# Minibinder mutations against the Fe2+/Zn2+ uptake regulation protein

The target was the Fe2+/Zn2+ uptake regulation protein from Pseudomonadota.

Target sequence: MSLTVHQQRVWSLLQQAEGPMSAYALLEHLRTDGFNAPTQVYRALEKLARQGLVHRLESLNAYVACREDGCDAGDFKAYAICDHCGRVEESARADLGRDLRQWMDGQDFKLQRPVIELHGICRGCDPDRQGQD

Starting binder sequence: GRLRERMERRMEEIMRYAREQGLTKFQRLRLANAIFDEEYEREFAGTDDEERGRELYRMFREFEREILAQ

Structure prediction before any mutation:
């Protein structure tokens, strides 16, 4: 429920970030806030993740702040990642999440934490679309 | 020490691989991030040795500078 000063700083930085940040990048940005050891960042990330405030993108070893209220069992997020530049677009589709949950229920598997990472190339990095106005 | 020698060796290997494969800056950083997490897990999982963590961080800062350079 309550966050320590360090946990709050890590969470605030992720909320303001333009994209996902690694533990290293967080440590770099928080040097002036008294962070000087990786343990401080990893502990904060662990706490924030347990509280549903932060999500780890497994394929990037990086973290994003959760942008929607609560991780309702009916909601899930998909992350479209450009493998060339690292741009990440978050998308939440309640109908898709509902379908995935129903599918897993039919398999006697309780879906608790969906992780959907889509790898591709964004418009700006796609050579077939570069130079188009 | 042993951590520094291993990090330097891994840094050289990643730099060579990145050059051979023509990786972008993001792709290089992604590999470096994975190394940082792996080394933290290897050296510090279940401990609170902050000085070892600061050593890893200092070495990684040098490493990142080289990884992002062409």
């Amino acid at each position: 429920m309550s966050l320590t000063v360090h946990q709050q700083r890590v969470w605030s930085l992720l909320q303001q970030a333009e994209g996902p940040m690694s533990a290293y990048a967080l440590l770099e940005h928080l040097r002036t806030d008294g962070f000087n050891a990786p343990t401080q960042v990893y502990r904060a990330l662990e706490k924030l993740a347990r509280q549903g405030l932060v999500h780890r993108l497994e394929s990037l070893n990086a973290y994003v702040a959760c942008r929607e209220d609560g991780c309702d069992a009916g909601d899930f997020k998909a992350y479209a990642i450009c493998d060339h530049c690292g741009r990440v677009e978050e998308s939440a589709r309640a109908d898709l999440g509902r379908d995935l949950r129903q599918w897993m229920d039919g398999q006697d598997f309780k879906l608790q934490r969906p992780v959907i990472e889509l790898h591709g190339i964004c418009r700006g990095c796609d050579p077939d679309r570069q130079g188009q106005d | 020490g042993r951590l520094r020698e291993r990090m330097e060796r891994r840094m050289e290997e990643i730099m060579r691989y990145a050059r051979e494969q023509g990786l972008t800056k993001f792709q290089r950083l992604r590999l470096a991030n994975a190394i940082f997490d792996e080394e933290y897990e290897r050296e510090f999982a279940g401990t609170d040795d902050e000085e070892r963590g600061r050593e890893l961080y200092r070495m990684f800062r040098e490493f990142e500078r080289e990884i992002l350079a062409q």

All structures and binding outcomes here were computed by a model, and none was measured.

## Asp37→Glu

The binder's Asp37, on helix 2, hydrogen-bonded to the target's Tyr42 and formed a salt bridge with its Arg56. Lengthening it to glutamate gave a far poorer predicted binder than the baseline, the best design so far (here the starting one). The model could not place the candidate reliably. The charge was unchanged, so the added reach may have fitted badly in this context.

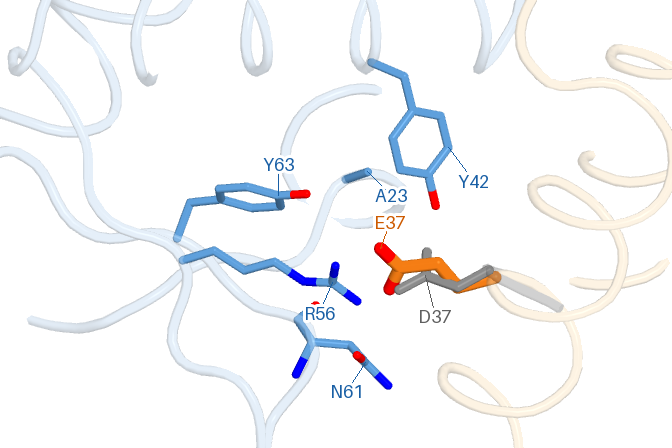
Asp37→Glu near target Tyr42 and Arg56, with the old side chain gray, the new one orange and target residues blue. Only one of the repeated predictions is pictured each time, with dashes for its possible hydrogen bonds; the text follows the consensus of the predictions, so the two can differ.

## Met15→Arg, Gly53→Ser, Arg54→Ala

Binder Met15 had no consistent target contact. On helix 3, Gly53 grazed target Pro38, while Arg54 hydrogen-bonded to target Asn36 and lay against Ala37. The candidate was level with the baseline by the score and was not kept. Ser53 rested on Pro38, whereas Ala54 retained only Ala37, and contacts with target Leu60 and Ser22 were lost. Gains and losses may have cancelled.

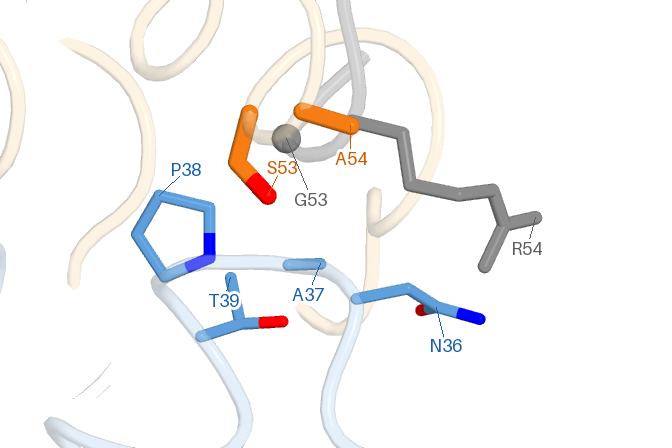
Arg54→Ala and Gly53→Ser beside target Asn36, Ala37 and Pro38.

## Asp37→Glu, Met59→Ile, Glu64→Asn

The mutation at Asp37, partner of target Tyr42 and Arg56, returned with two others. Binder Met59 lay outside the interface, and Glu64 hydrogen-bonded to target Tyr24. This candidate outperformed the baseline in silico and replaced it.

Glu37 kept the Tyr42 bond and reached target Asn61, though without the salt bridge. Ile59 made no steady contact, and Asn64 simply leaned on Tyr24. Binder Asn33 left target Ser22 to bond with the backbone of Leu60 and Asn61. Since Glu37 alone had fared badly, the gain apparently depended on one or both companions.

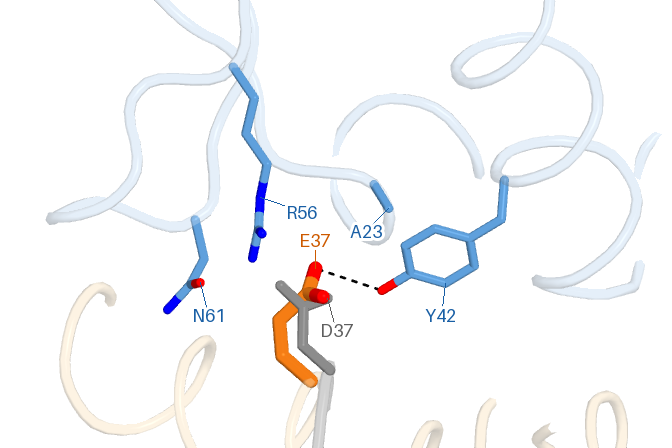
Asp37→Glu with target Tyr42, Arg56 and Asn61.

## Asp49→Leu, Gly53→Ile, Phe60→Leu

The binder's loop residue Asp49 had no lasting contact, Gly53 brushed target Pro38, and Phe60 lay against target Tyr24. By the score, the candidate was far inferior. No dependable complex emerged. A branched side chain might have crowded Pro38, or leucine might have covered Tyr24 less well than a ring.

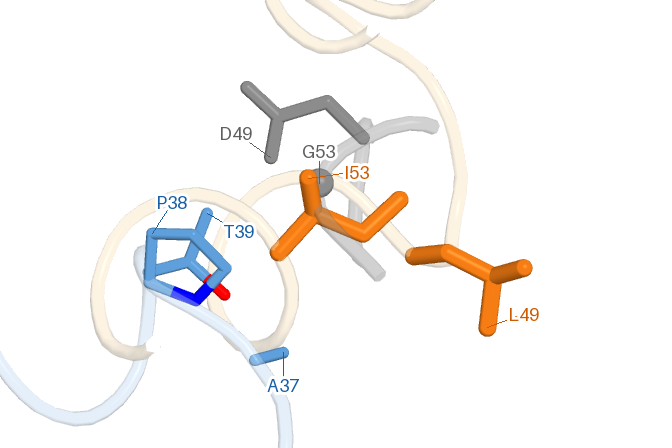
Gly53→Ile and Asp49→Leu, overlaid on the baseline's pose, near target Ala37, Pro38 and Thr39.

## Gln27→Lys, Tyr57→Gln, Arg61→Phe

Binder Gln27 hydrogen-bonded to the backbone of target Asp83. Tyr57 nestled among target Tyr24, Leu27 and Pro38 and bonded to Glu28, with which Arg61 formed a salt bridge. The candidate underperformed heavily in silico, and its placement was uncertain. Removing both a broad aromatic surface and the charge facing Glu28 plausibly loosened helix 3's hold.

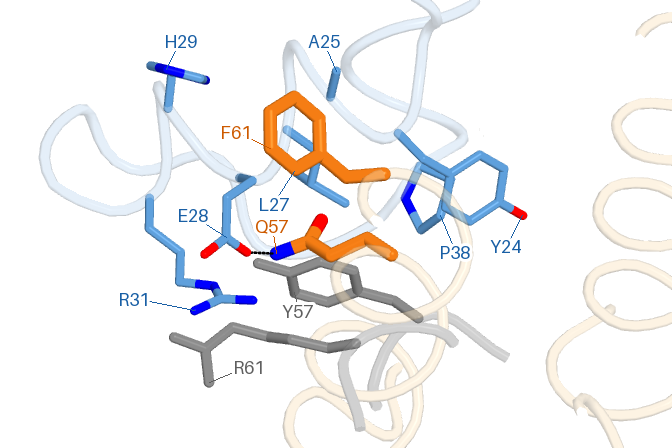
Tyr57→Gln and Arg61→Phe near target Tyr24, Leu27, Glu28 and Pro38.

## Arg54→His

Binder Arg54 spanned target Asn36 and Ala37, hydrogen-bonding to the former. Histidine made a much poorer predicted binder. It bonded to the Asn36 backbone but no longer touched Ala37, suggesting that the short ring covered this loop less well. That is only a partial explanation, since alanine had been tolerated alongside other mutations.

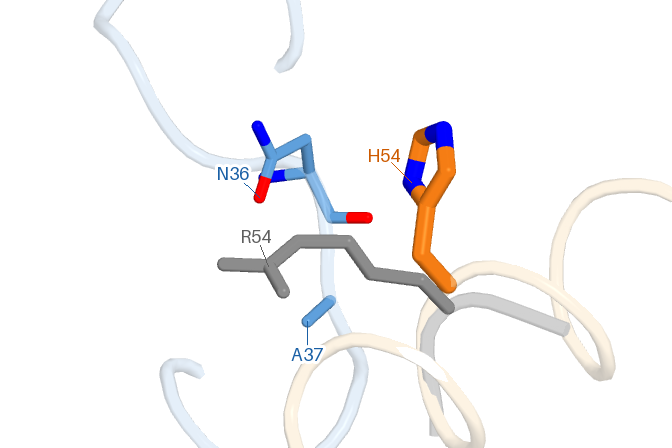
Arg54→His beside target Asn36 and Ala37.

## Phe36→Tyr

Binder Phe36, on helix 2, sat against target Tyr24 and Pro38. Adding a hydroxyl produced a better predicted binder, which became the baseline. Tyr36 touched Tyr24 but not Pro38, and binder Phe26 regained an earlier contact with target Leu60. The hydroxyl showed no hydrogen bond to the target, so the contacts did not clearly explain the gain.

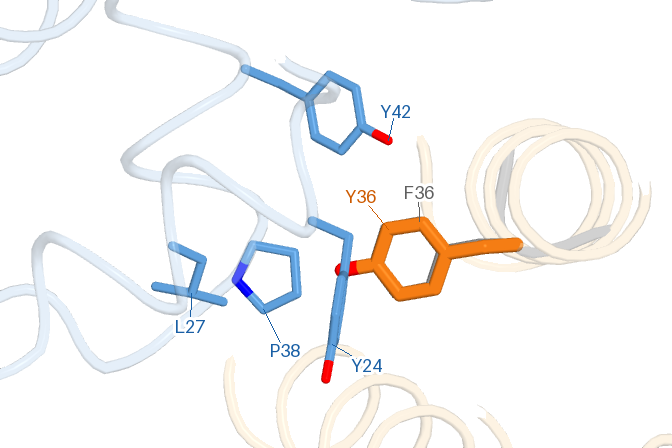
Phe36→Tyr among target Tyr24, Leu27, Pro38 and Tyr42.

## Gly53→Ser

Binder Gly53, lacking a side chain, only skimmed target Pro38. The serine candidate was superior by the score and was carried forward. Ser53 settled against Pro38, binder Glu50 reached target Gln40, and Arg54 added a bond to the target's Asn36 backbone. Serine probably filled a small gap, and it also suits a helix better than glycine does.

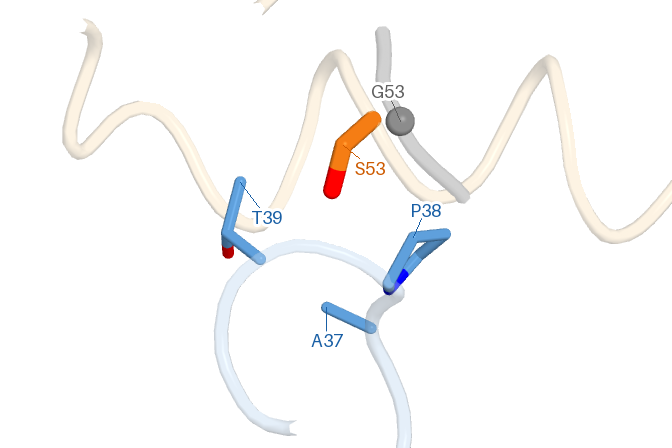
Gly53→Ser beside target Ala37, Pro38 and Thr39.

## Tyr36→Ile, Tyr40→Leu, Arg54→Leu

In the new baseline, binder Tyr36 touched target Tyr24 and Tyr42, binder Tyr40 covered Pro38, Thr39 and Tyr42, and Arg54 held target Asn36. The candidate badly underperformed in silico, with no trustworthy binding arrangement. Aliphatic side chains offer neither flat rings nor hydrogen bonds, and either loss could have mattered.

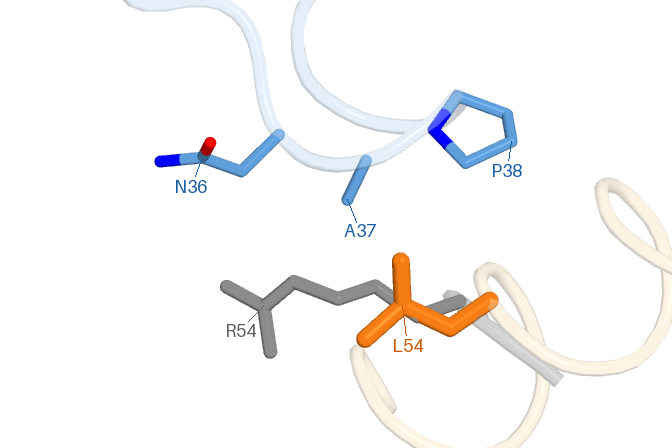
Arg54→Leu near target Asn36, Ala37 and Pro38.

## Glu50→Gln

Binder Glu50 lay against target Ala37 and Gln40 and formed a salt bridge with Arg43. Its neutral counterpart was far inferior by the score. The model found no convincing pose. Because glutamine is nearly the same size, the negative charge facing Arg43 was probably what counted.

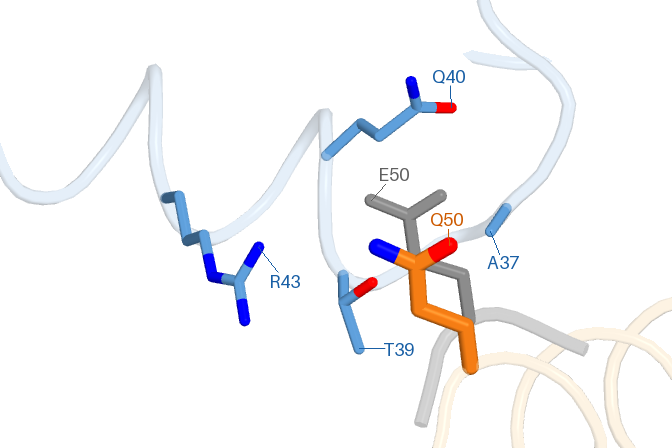
Glu50→Gln near target Ala37, Gln40 and Arg43.

## Glu50→Gln, Ser53→Asp, Phe60→Trp

These binder residues met target Arg43, Pro38 and Tyr24, respectively. The result was a far poorer predicted binder, with no reliable placement. Gln50 had been enough to cause this alone, so little could be learned about the other mutations, except that they did not rescue it.

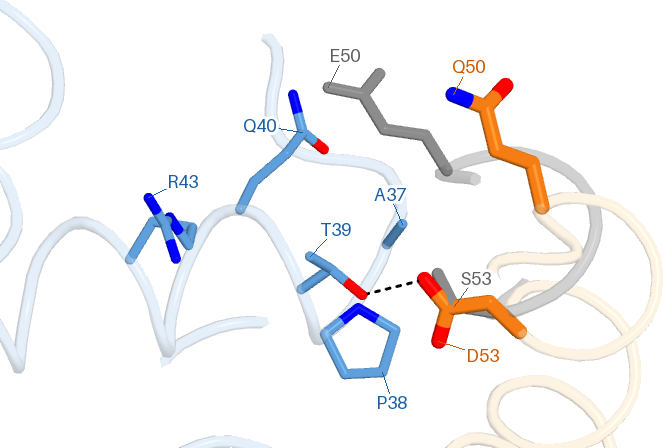
Ser53→Asp and Glu50→Gln near target Pro38, Gln40 and Arg43.

## Tyr36→Glu, Ser53→Tyr, Arg54→Lys

Binder Tyr36 lay against target Tyr24 and Tyr42, Ser53 against Pro38, and Arg54 against Asn36 and Ala37. In silico, the candidate underperformed by a wide margin. Its binding mode was unresolved. Possible causes included a charge beside aromatic rings, excess bulk at Pro38, and lysine's more limited hydrogen bonding.

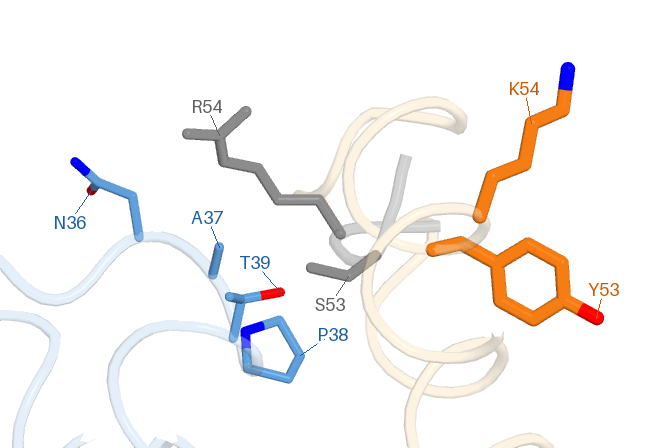
Ser53→Tyr and Arg54→Lys near target Asn36, Ala37 and Pro38.

## Phe26→Asn, Arg30→Asn, Asn64→Phe

Binder Phe26 covered target Leu60, Asp83, Cys85 and Gly86. Arg30 paired with Asp83 and bonded to the target's Ser59 backbone, while Asn64 touched Tyr24. The candidate was greatly inferior by the score.

Phe64 stayed on Tyr24 and Asn26 bonded to the target's His84 backbone, but Asn30 made only glancing contact. Binder Thr24 and Gln27 also lost their bonds to His84 and Asp83. The short asparagines seemed unable to anchor this end of helix 2.

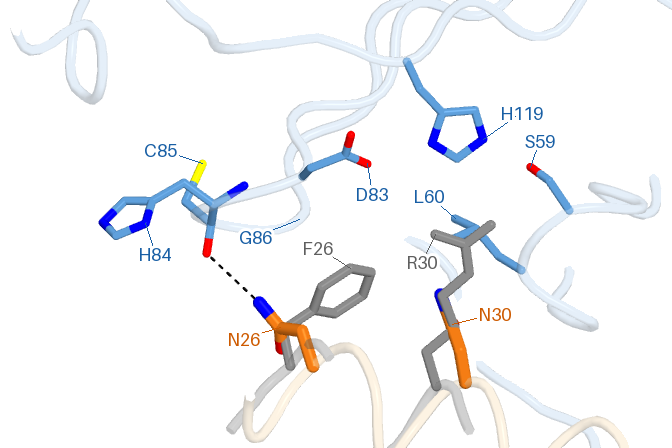
Phe26→Asn and Arg30→Asn near target Leu60, Asp83, His84 and Cys85.

## Glu37→Tyr

In this baseline, binder Glu37 bonded to target Tyr42, touched Asn61 and formed a salt bridge with Arg56. Tyrosine yielded a much poorer predicted binder. It touched the same residues and hydrogen-bonded to Arg56, but the salt bridge and the Tyr42 bond were gone. Bulk apparently could not replace a well-placed carboxylate.

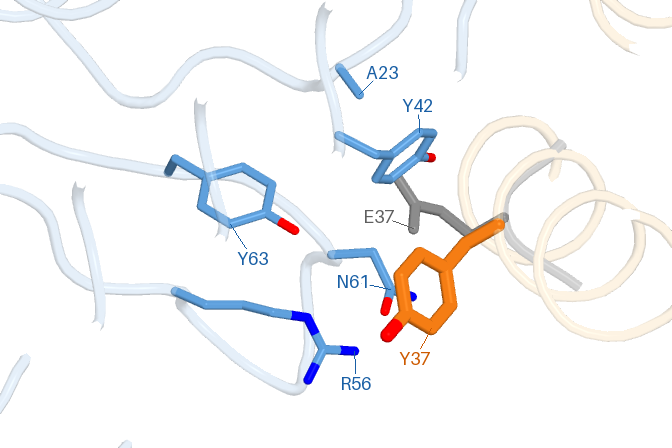
Glu37→Tyr among target Tyr42, Arg56 and Asn61.

## Glu37→Val, Asp48→Glu, Arg54→Phe

Binder Glu37 engaged target Tyr42 and Arg56, Asp48 paired with Arg43, and Arg54 bonded to Asn36. This combination underperformed severely in silico. Glu48 preserved its salt bridge, but Val37 touched only target Asn61, and Phe54 lay on Asn36 and Pro38 without hydrogen bonding. The lost polar contacts were the likelier cause.

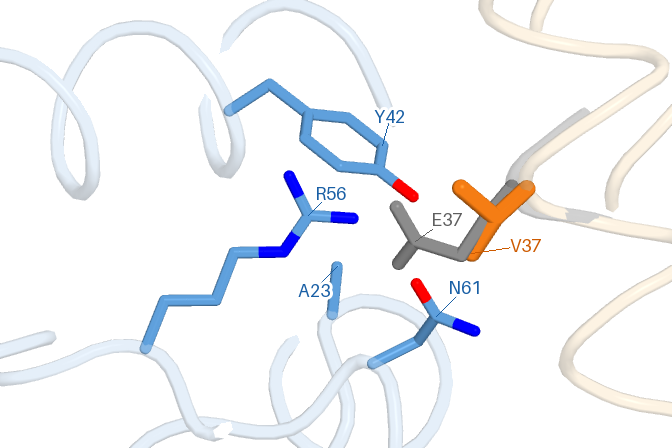
Glu37→Val near target Tyr42, Arg56 and Asn61.

## Tyr36→Asp, Arg54→Ala, Asn64→Arg

Binder Tyr36 and Asn64 both touched target Tyr24, the former also reaching Tyr42, and Arg54 gripped target Asn36. By the score, the candidate was far inferior. Asp36 kept only Tyr24, Ala54 kept only Ala37, and Arg64 hardly reached the target. Binder Ser53 also left Pro38. Contact thinned in several places, so no single mutation could be blamed.

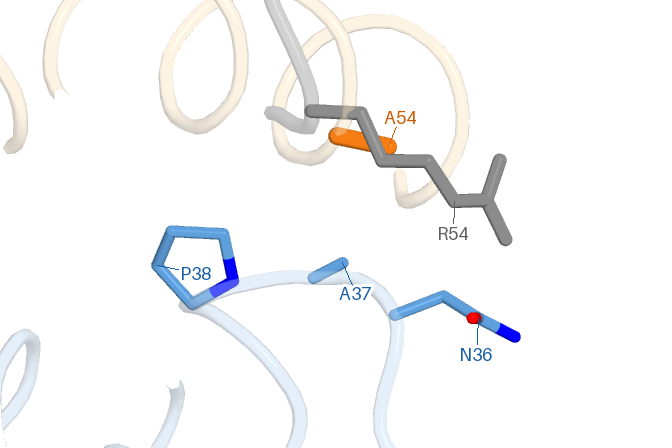
Arg54→Ala beside target Asn36, Ala37 and Pro38.

## Glu37→Met, Tyr40→Asn, Arg54→Phe

Binder Glu37 and Tyr40 both met target Tyr42, also reaching Arg56 and Pro38 respectively, while Arg54 bonded to Asn36. The candidate was a far poorer predicted binder, and the model could not settle on a complex. Losing a carboxylate, a ring and a hydrogen-bond donor together probably removed too much support.

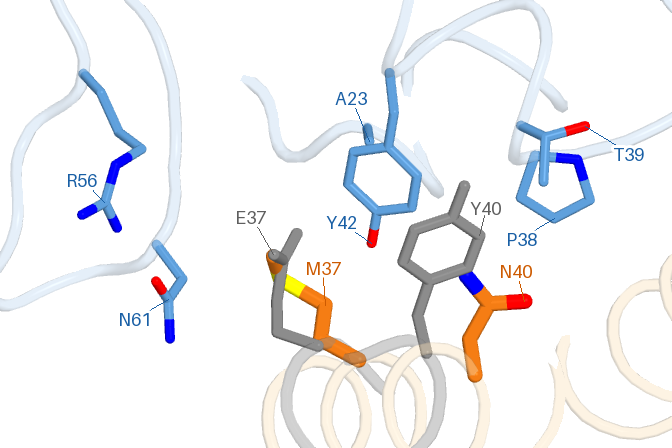
Glu37→Met and Tyr40→Asn near target Pro38, Tyr42 and Arg56.

## Arg54→Gln

Binder Arg54 hydrogen-bonded to both the side chain and backbone of target Asn36. Glutamine underperformed sharply in silico. It touched only target Pro38, and other binder residues lost partners: Tyr36 left Tyr24, Glu37 lost its Arg56 salt bridge, and Tyr40 left Pro38. Arginine's reach may have helped keep the wider interface aligned.

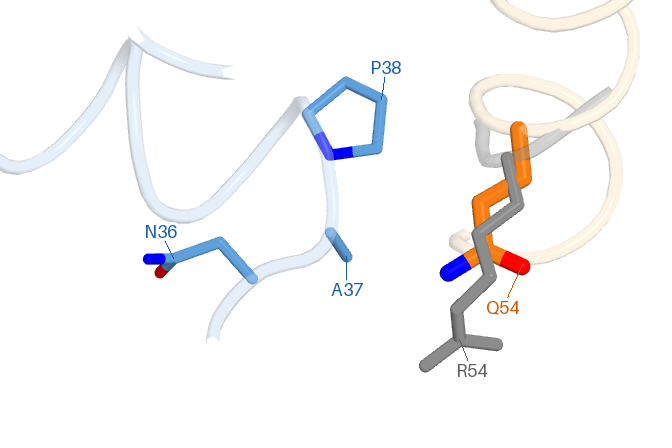
Arg54→Gln near target Asn36, Ala37 and Pro38.

## The best design and what the target favors

The best design came from the lone Gly53→Ser mutation and also carried Phe36→Tyr, Asp37→Glu, Met59→Ile and Glu64→Asn. It was a far better predicted binder than the start, with a confidently modelled interface.

Final binder sequence: GRLRERMERRMEEIMRYAREQGLTKFQRLRLANAIYEEEYEREFAGTDDEERSRELYRIFREFNREILAQ

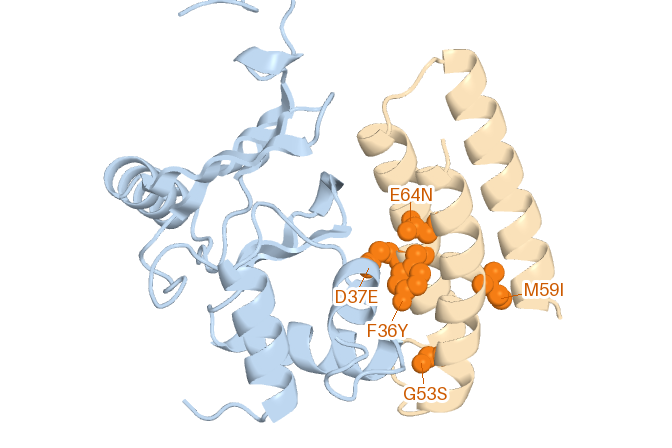
The final complex, with the target pale blue, the binder pale orange and side chains that differ from the start as orange spheres.

The predictions favor binder aromatics around the target's Tyr24, Pro38 and Tyr42: tyrosine at 36, 40 and 57, and phenylalanine at 60, with a small serine at 53 against Pro38. Near target Leu60 and Asp83 they favor binder Phe26 and Arg30, supported by backbone bonds from Thr24, Gln27 and Asn33. Of these positions, only 36 and 53 were mutated alone.

Single mutations support an acid at binder position 50 facing target Arg43, an acid at 37 facing Tyr42 and Arg56, and arginine at 54 on the Asn36 loop. Glutamate at 37 was favored only in a design that also carried Ile59 and Asn64. The predictions argue against neutralizing these acids or replacing Arg54 and, less firmly, against removing the aromatic rings or putting bulk at 53.